Mutating a nanobody against a DUF6455 domain-containing protein

The binder covers a largely helical surface of a DUF6455 domain-containing protein from Salibaculum, where aromatic and aliphatic side chains lie among charged ones. The binder is a nanobody (VHH), and both chains are numbered sequentially rather than by an antibody scheme.

Target sequence: MTKLGDTREHYWLMLGMARARGVDLGQAMKDGRLSAPDYAEMVTACRSCTQPGACRKLLDSHASLATGPGYCVNQDKLSALAE

Starting nanobody: QVQLVESGGGLVQAGGSLRLSCVVSGSISSTYAMGWYRQAPGKQRELVAAILEFDVTEYVDSVKGRFTISKDNAKKTVYLQMNSLKPEDTADYFCNLWTDSPHEGDVWGQGTQVTVSS

All structures here are models, and every verdict on binding is a prediction drawn from them, not a measurement. Each variant is made from, and compared with, the best design so far, called the template.

1. F54M changes a CDR2 phenylalanine that rests on the target's Met29. The variant is predicted to bind more tightly and becomes the template. Met54 keeps that contact and reaches the target's Ser35 and Ala36, while the binder's Glu53 joins it on Met29 and the backbone of its Thr99 hydrogen-bonds to the target's Trp12. A flexible chain probably fits this patch better than a rigid ring.

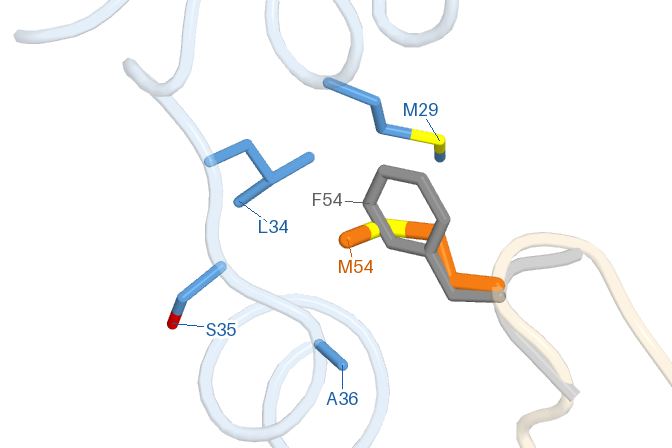
F54M beside the target's Met29, Leu34, Ser35 and Ala36, with the old side chain gray, the new one orange and target residues blue. The close-ups each come from a single predicted structure, whose polar contacts are dashed; a bond that most other predictions lack is treated as absent in the text.

2. S101G removes a CDR3 hydroxyl side chain that only grazes the target's Trp12. The variant is modelled as a better binder and is carried forward. Gly101 merely brushes the target's Arg8 and Trp12, and the Thr99 backbone bond disappears, so the contacts do not explain the gain. Glycine may let the loop bend more comfortably.

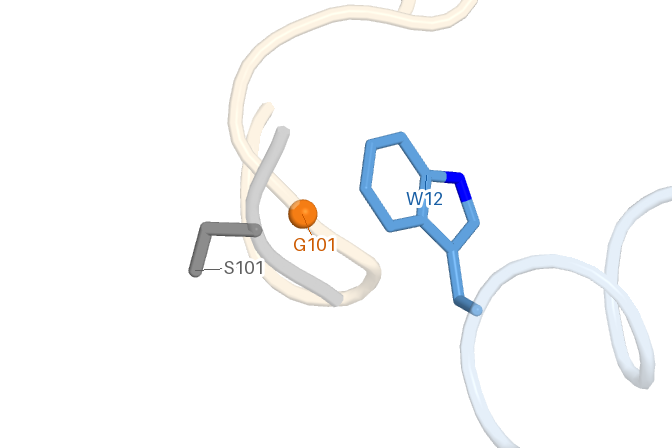
S101G near the target's Trp12.

3. T57G and E58Y come together in CDR2, where Thr57 has no consistent partner and Glu58 forms a salt bridge with the target's Arg47. With both mutations, the complex is expected to be far more stable, and this becomes the template. Gly57 just skims the target's Ala40, whereas Tyr58 lies against Thr7, Ala40 and Val43 and hydrogen-bonds to Thr44 and Arg47. The binder's framework Leu47 also meets Thr7, and its Leu52 shifts from the target's Val43 to Tyr39. The tyrosine looks like the main contributor, but this variant cannot separate the mutations.

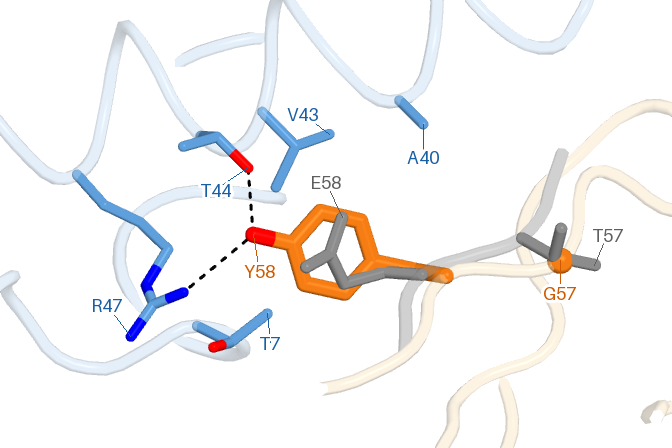
T57G and E58Y, with the old binder laid onto the new pose, beside the target's Thr7, Ala40, Val43, Thr44 and Arg47.

4. Y58E restores the glutamate while keeping Gly57, removing the ring that spans the target's Thr7, Ala40 and Val43. Introduced into the template, it produces a predicted loss in binding. Glu58 still touches Ala40 and Val43, but loses Thr7 and the hydrogen bonds to Thr44 and Arg47. The tyrosine therefore matters in itself, probably because it covers nonpolar surface while offering a hydroxyl to the polar edge.

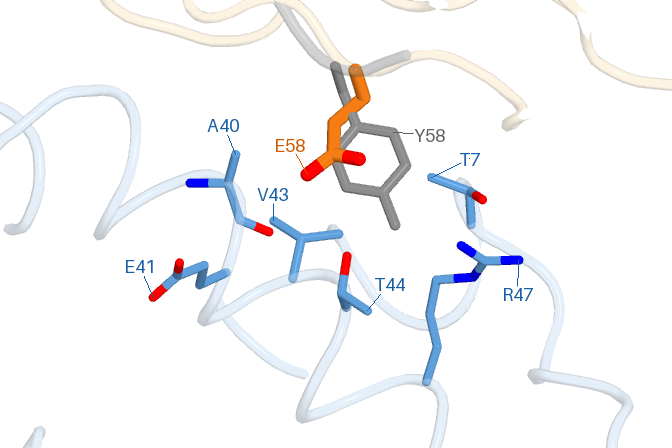
Y58E among the target's Thr7, Ala40, Glu41, Val43, Thr44 and Arg47.

5. W98Q replaces a CDR3 tryptophan nestled against the target's Thr7, Arg8, Tyr11 and Trp12. The mutation is computed to be strongly unfavorable for binding. Gln98 retains only Arg8, to which it hydrogen-bonds. That bond, and the binder's new Glu53 contact with the target's Gly26, apparently cannot repay the lost aromatic packing.

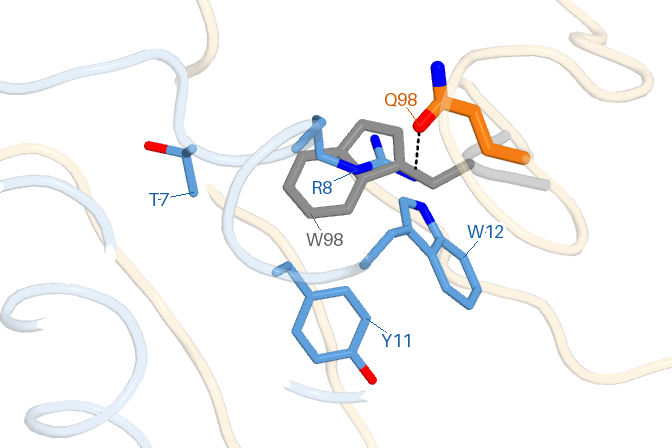
W98Q against the target's Thr7, Arg8, Tyr11 and Trp12.

6. A33G removes a CDR1 methyl group from the target's Tyr11, and Y58E again takes the tyrosine from its site between Thr7 and Arg47. Against the template, the pair is predicted to leave a much poorer binder. Gly33 makes no lasting contact, and Glu58 touches only the target's Ala40. The loss exceeds that from Y58E alone, suggesting that the methyl is useful, although A33G is not tested separately.

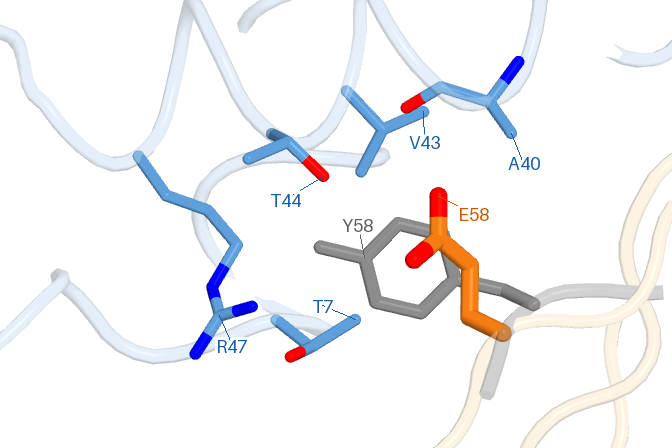
Y58E in the double variant, with the target's Thr7, Ala40, Val43, Thr44 and Arg47.

7. D106N neutralizes a CDR3 aspartate that forms a salt bridge with the target's Arg8. The modelled complex holds about as tightly as before, and the template stays. Asn106 makes only glancing contact with the arginine. The bridge seems to add little, as is common when water competes for both charges.

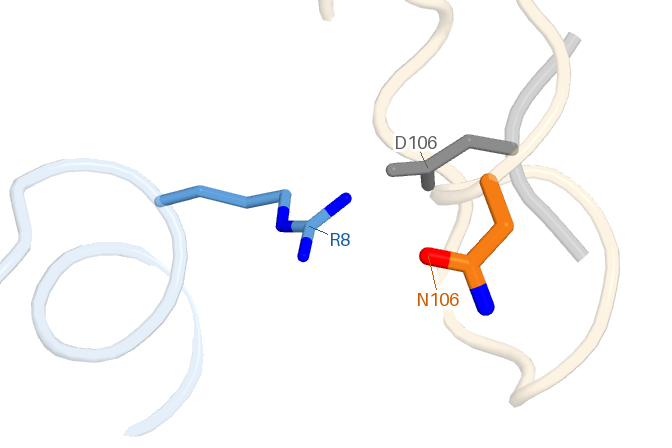
D106N beside the target's Arg8.

8. M54F returns phenylalanine to a position where methionine now lies along the target's Gly26, Met29 and Lys30. The variant is predicted to be a far worse binder. The ring touches the target's Leu25, Gly26, Met29 and Tyr39 but leaves Lys30, and the binder's Glu53 loses its hydrogen bond and packing with Tyr39. The ring may be displacing its neighbor, consistent with the earlier preference for methionine.

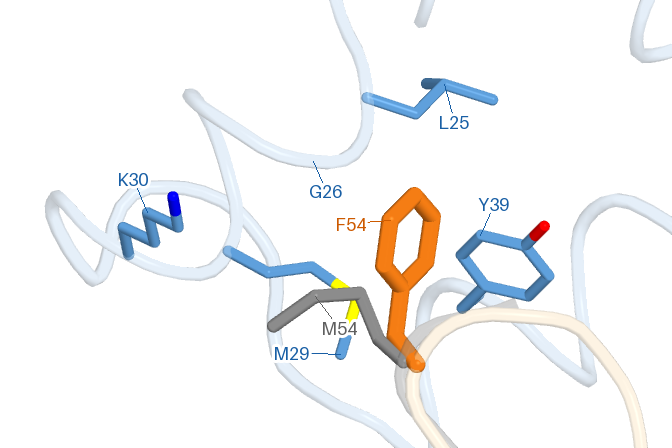
M54F among the target's Leu25, Gly26, Met29, Lys30 and Tyr39.

9. E104D shortens a CDR3 glutamate that scarcely reaches the target's Arg8. With this mutation, the complex is expected to be about as stable as before, and the template is kept. Asp104 has no regular partner, so this position probably lies outside the working interface.

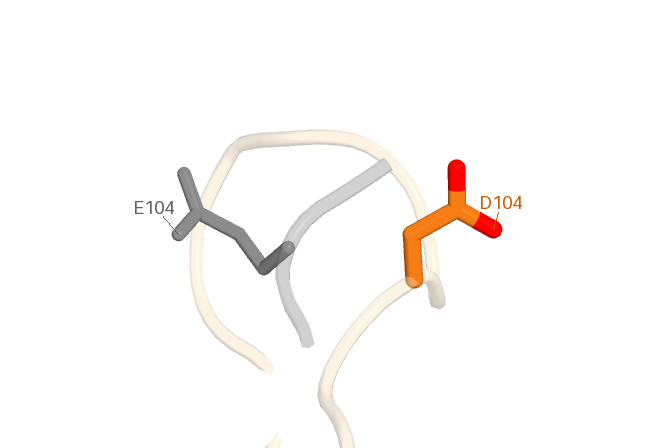
E104D, with the old binder laid onto the new pose and no target residue close enough to draw.

10. W98F puts a smaller ring in place of the tryptophan on the target's Thr7, Arg8, Tyr11 and Trp12. It produces a computed gain in binding and gives the new template. Phe98 still packs against Thr7, Arg8 and Tyr11, and its backbone hydrogen-bonds to Trp12. Further along CDR3, the Gly101 backbone bonds to the target's Arg8, and His103 to both Asp6 and Arg8. The compact ring plausibly lets the loop settle closer while preserving the packing that glutamine lacks.

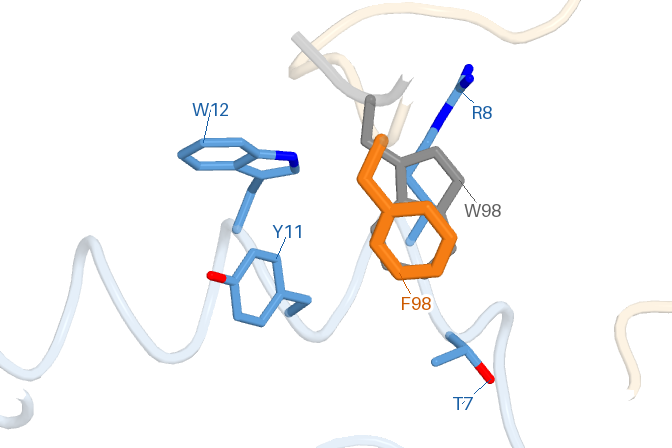
W98F against the target's Thr7, Arg8, Tyr11 and Trp12.

11. L52I moves the branch point of a CDR2 leucine that contacts the target's Tyr11 and Tyr39. The mutation is predicted to be very unfavorable. Ile52 touches both tyrosines, yet CDR3 loses the bonds from Gly101 to the target's Arg8 and from His103 to Asp6. The local contacts offer no explanation, though branching nearer the backbone may tilt the binder.

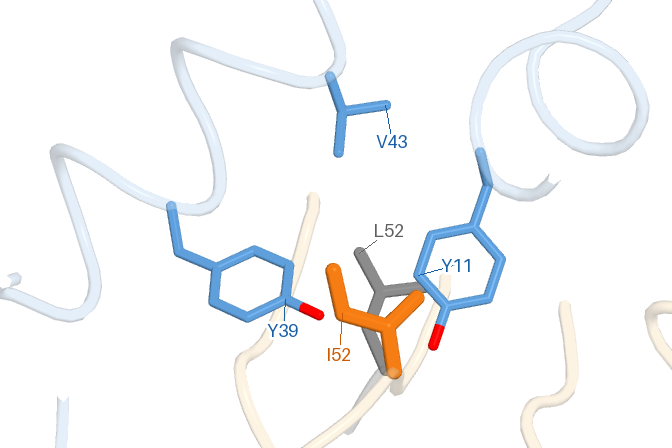
L52I beside the target's Tyr11, Tyr39 and Val43.

12. Y58E is now made on the Phe98 template, where Tyr58 covers the target's Thr7, Ala40, Val43 and Thr44 and hydrogen-bonds to Thr44 and Arg47. It is expected to leave a much poorer binder. Glu58 touches Thr7 and Val43 and regains the Arg47 salt bridge, but gives up Ala40 and Thr44, while the binder's Leu52 slips from Tyr39 to Val43. Even with its charge paired, glutamate appears unable to replace the ring.

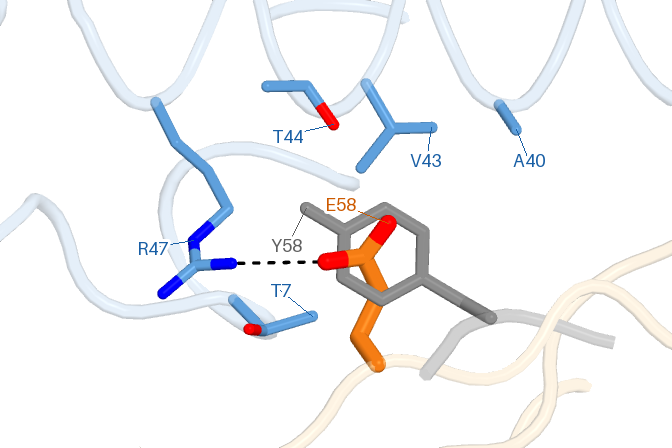
Y58E on the Phe98 template, with the target's Thr7, Ala40, Val43, Thr44 and Arg47.

13. F98N exchanges the ring on the target's Thr7, Arg8 and Tyr11 for a small amide. The modelled complex is bound far less tightly. Asn98 touches Arg8 and hydrogen-bonds to Trp12, but Thr7 and Tyr11 are abandoned, and the binder's Thr99 and Gly101 lose their backbone bonds to the target. Together with W98Q, this suggests that an aromatic residue here anchors CDR3.

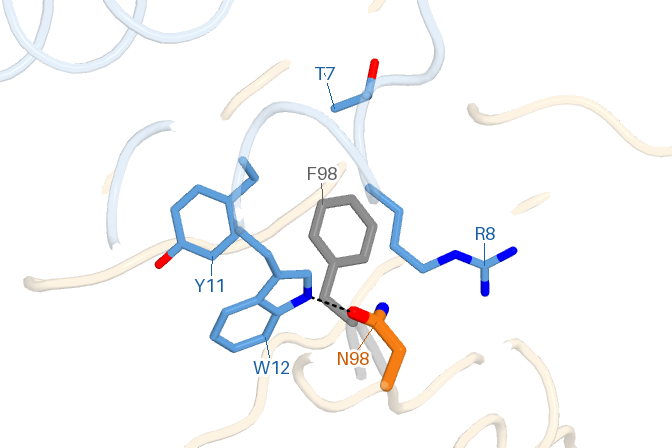
F98N against the target's Thr7, Arg8, Tyr11 and Trp12.

14. L97D introduces a charge at a CDR3 leucine that only brushes the target's Arg8. The variant is computed to be a much worse binder. Asp97 finds no stable partner, the binder's Ala33 leaves the target's Tyr11, and the Thr99 backbone bond to Trp12 goes. Leucine probably supports the loops from within the nanobody.

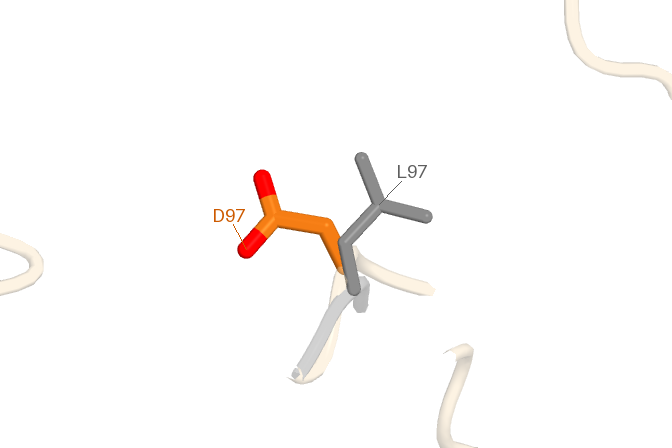
L97D, with no target residue close enough to draw.

15. D100L makes a CDR3 aspartate lying against the target's Trp12 hydrophobic. With leucine here, the complex is predicted to be far less stable. The variant cannot be placed reliably on the target, so no new contacts can be read. The loop may need a polar or acidic residue here, but that is conjecture.

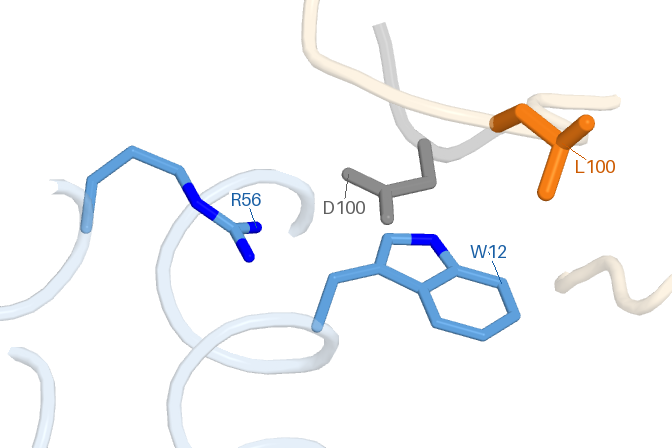
D100L, with the variant laid onto the template's pose, near the target's Trp12 and Arg56.

16. D100E lengthens the same aspartate on the target's Trp12 while keeping its charge. It produces essentially no change in predicted binding, and the template stands. Glu100 also rests on Trp12, suggesting that chemical character matters more here than exact length.

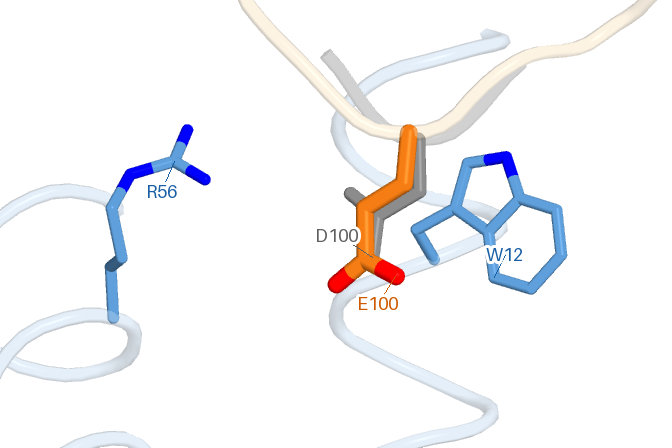
D100E near the target's Trp12 and Arg56.

The best design overall is variant 10, carrying F54M, T57G, E58Y, W98F and S101G. It has a confidently modelled interface and is predicted to bind far better than the starting nanobody.

Final nanobody: QVQLVESGGGLVQAGGSLRLSCVVSGSISSTYAMGWYRQAPGKQRELVAAILEMDVGYYVDSVKGRFTISKDNAKKTVYLQMNSLKPEDTADYFCNLFTDGPHEGDVWGQGTQVTVSS

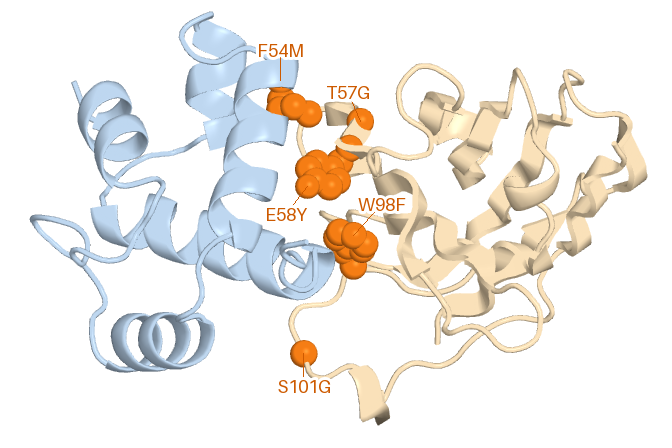
The whole final complex, with the target pale blue, the binder pale orange and the side chains that differ from the start as orange spheres.

For this target, the predictions favor two aromatic anchors. One is tyrosine at binder position 58, covering the target's Thr7, Ala40 and Val43 and hydrogen-bonding to Thr44 and Arg47. The other is phenylalanine, ahead of tryptophan, at 98, set against Thr7, Arg8 and Tyr11. Around them, the models prefer flexible methionine at 54 over the target's Met29, leucine at 52 against Tyr11 and Tyr39, either acid at 100 beside Trp12, glycine at 101, and leucine at 97 as likely loop support. Ala33 is probably worth keeping, while Gly57 has no demonstrated benefit of its own.

The predictions argue against glutamate at 58, amides at 98, phenylalanine at 54, isoleucine at 52, aspartate at 97 and leucine at 100. Positions 104 and 106 tolerate the conservative mutations tried, and well-fitted packing appears to count for more here than salt bridges to the target's arginines.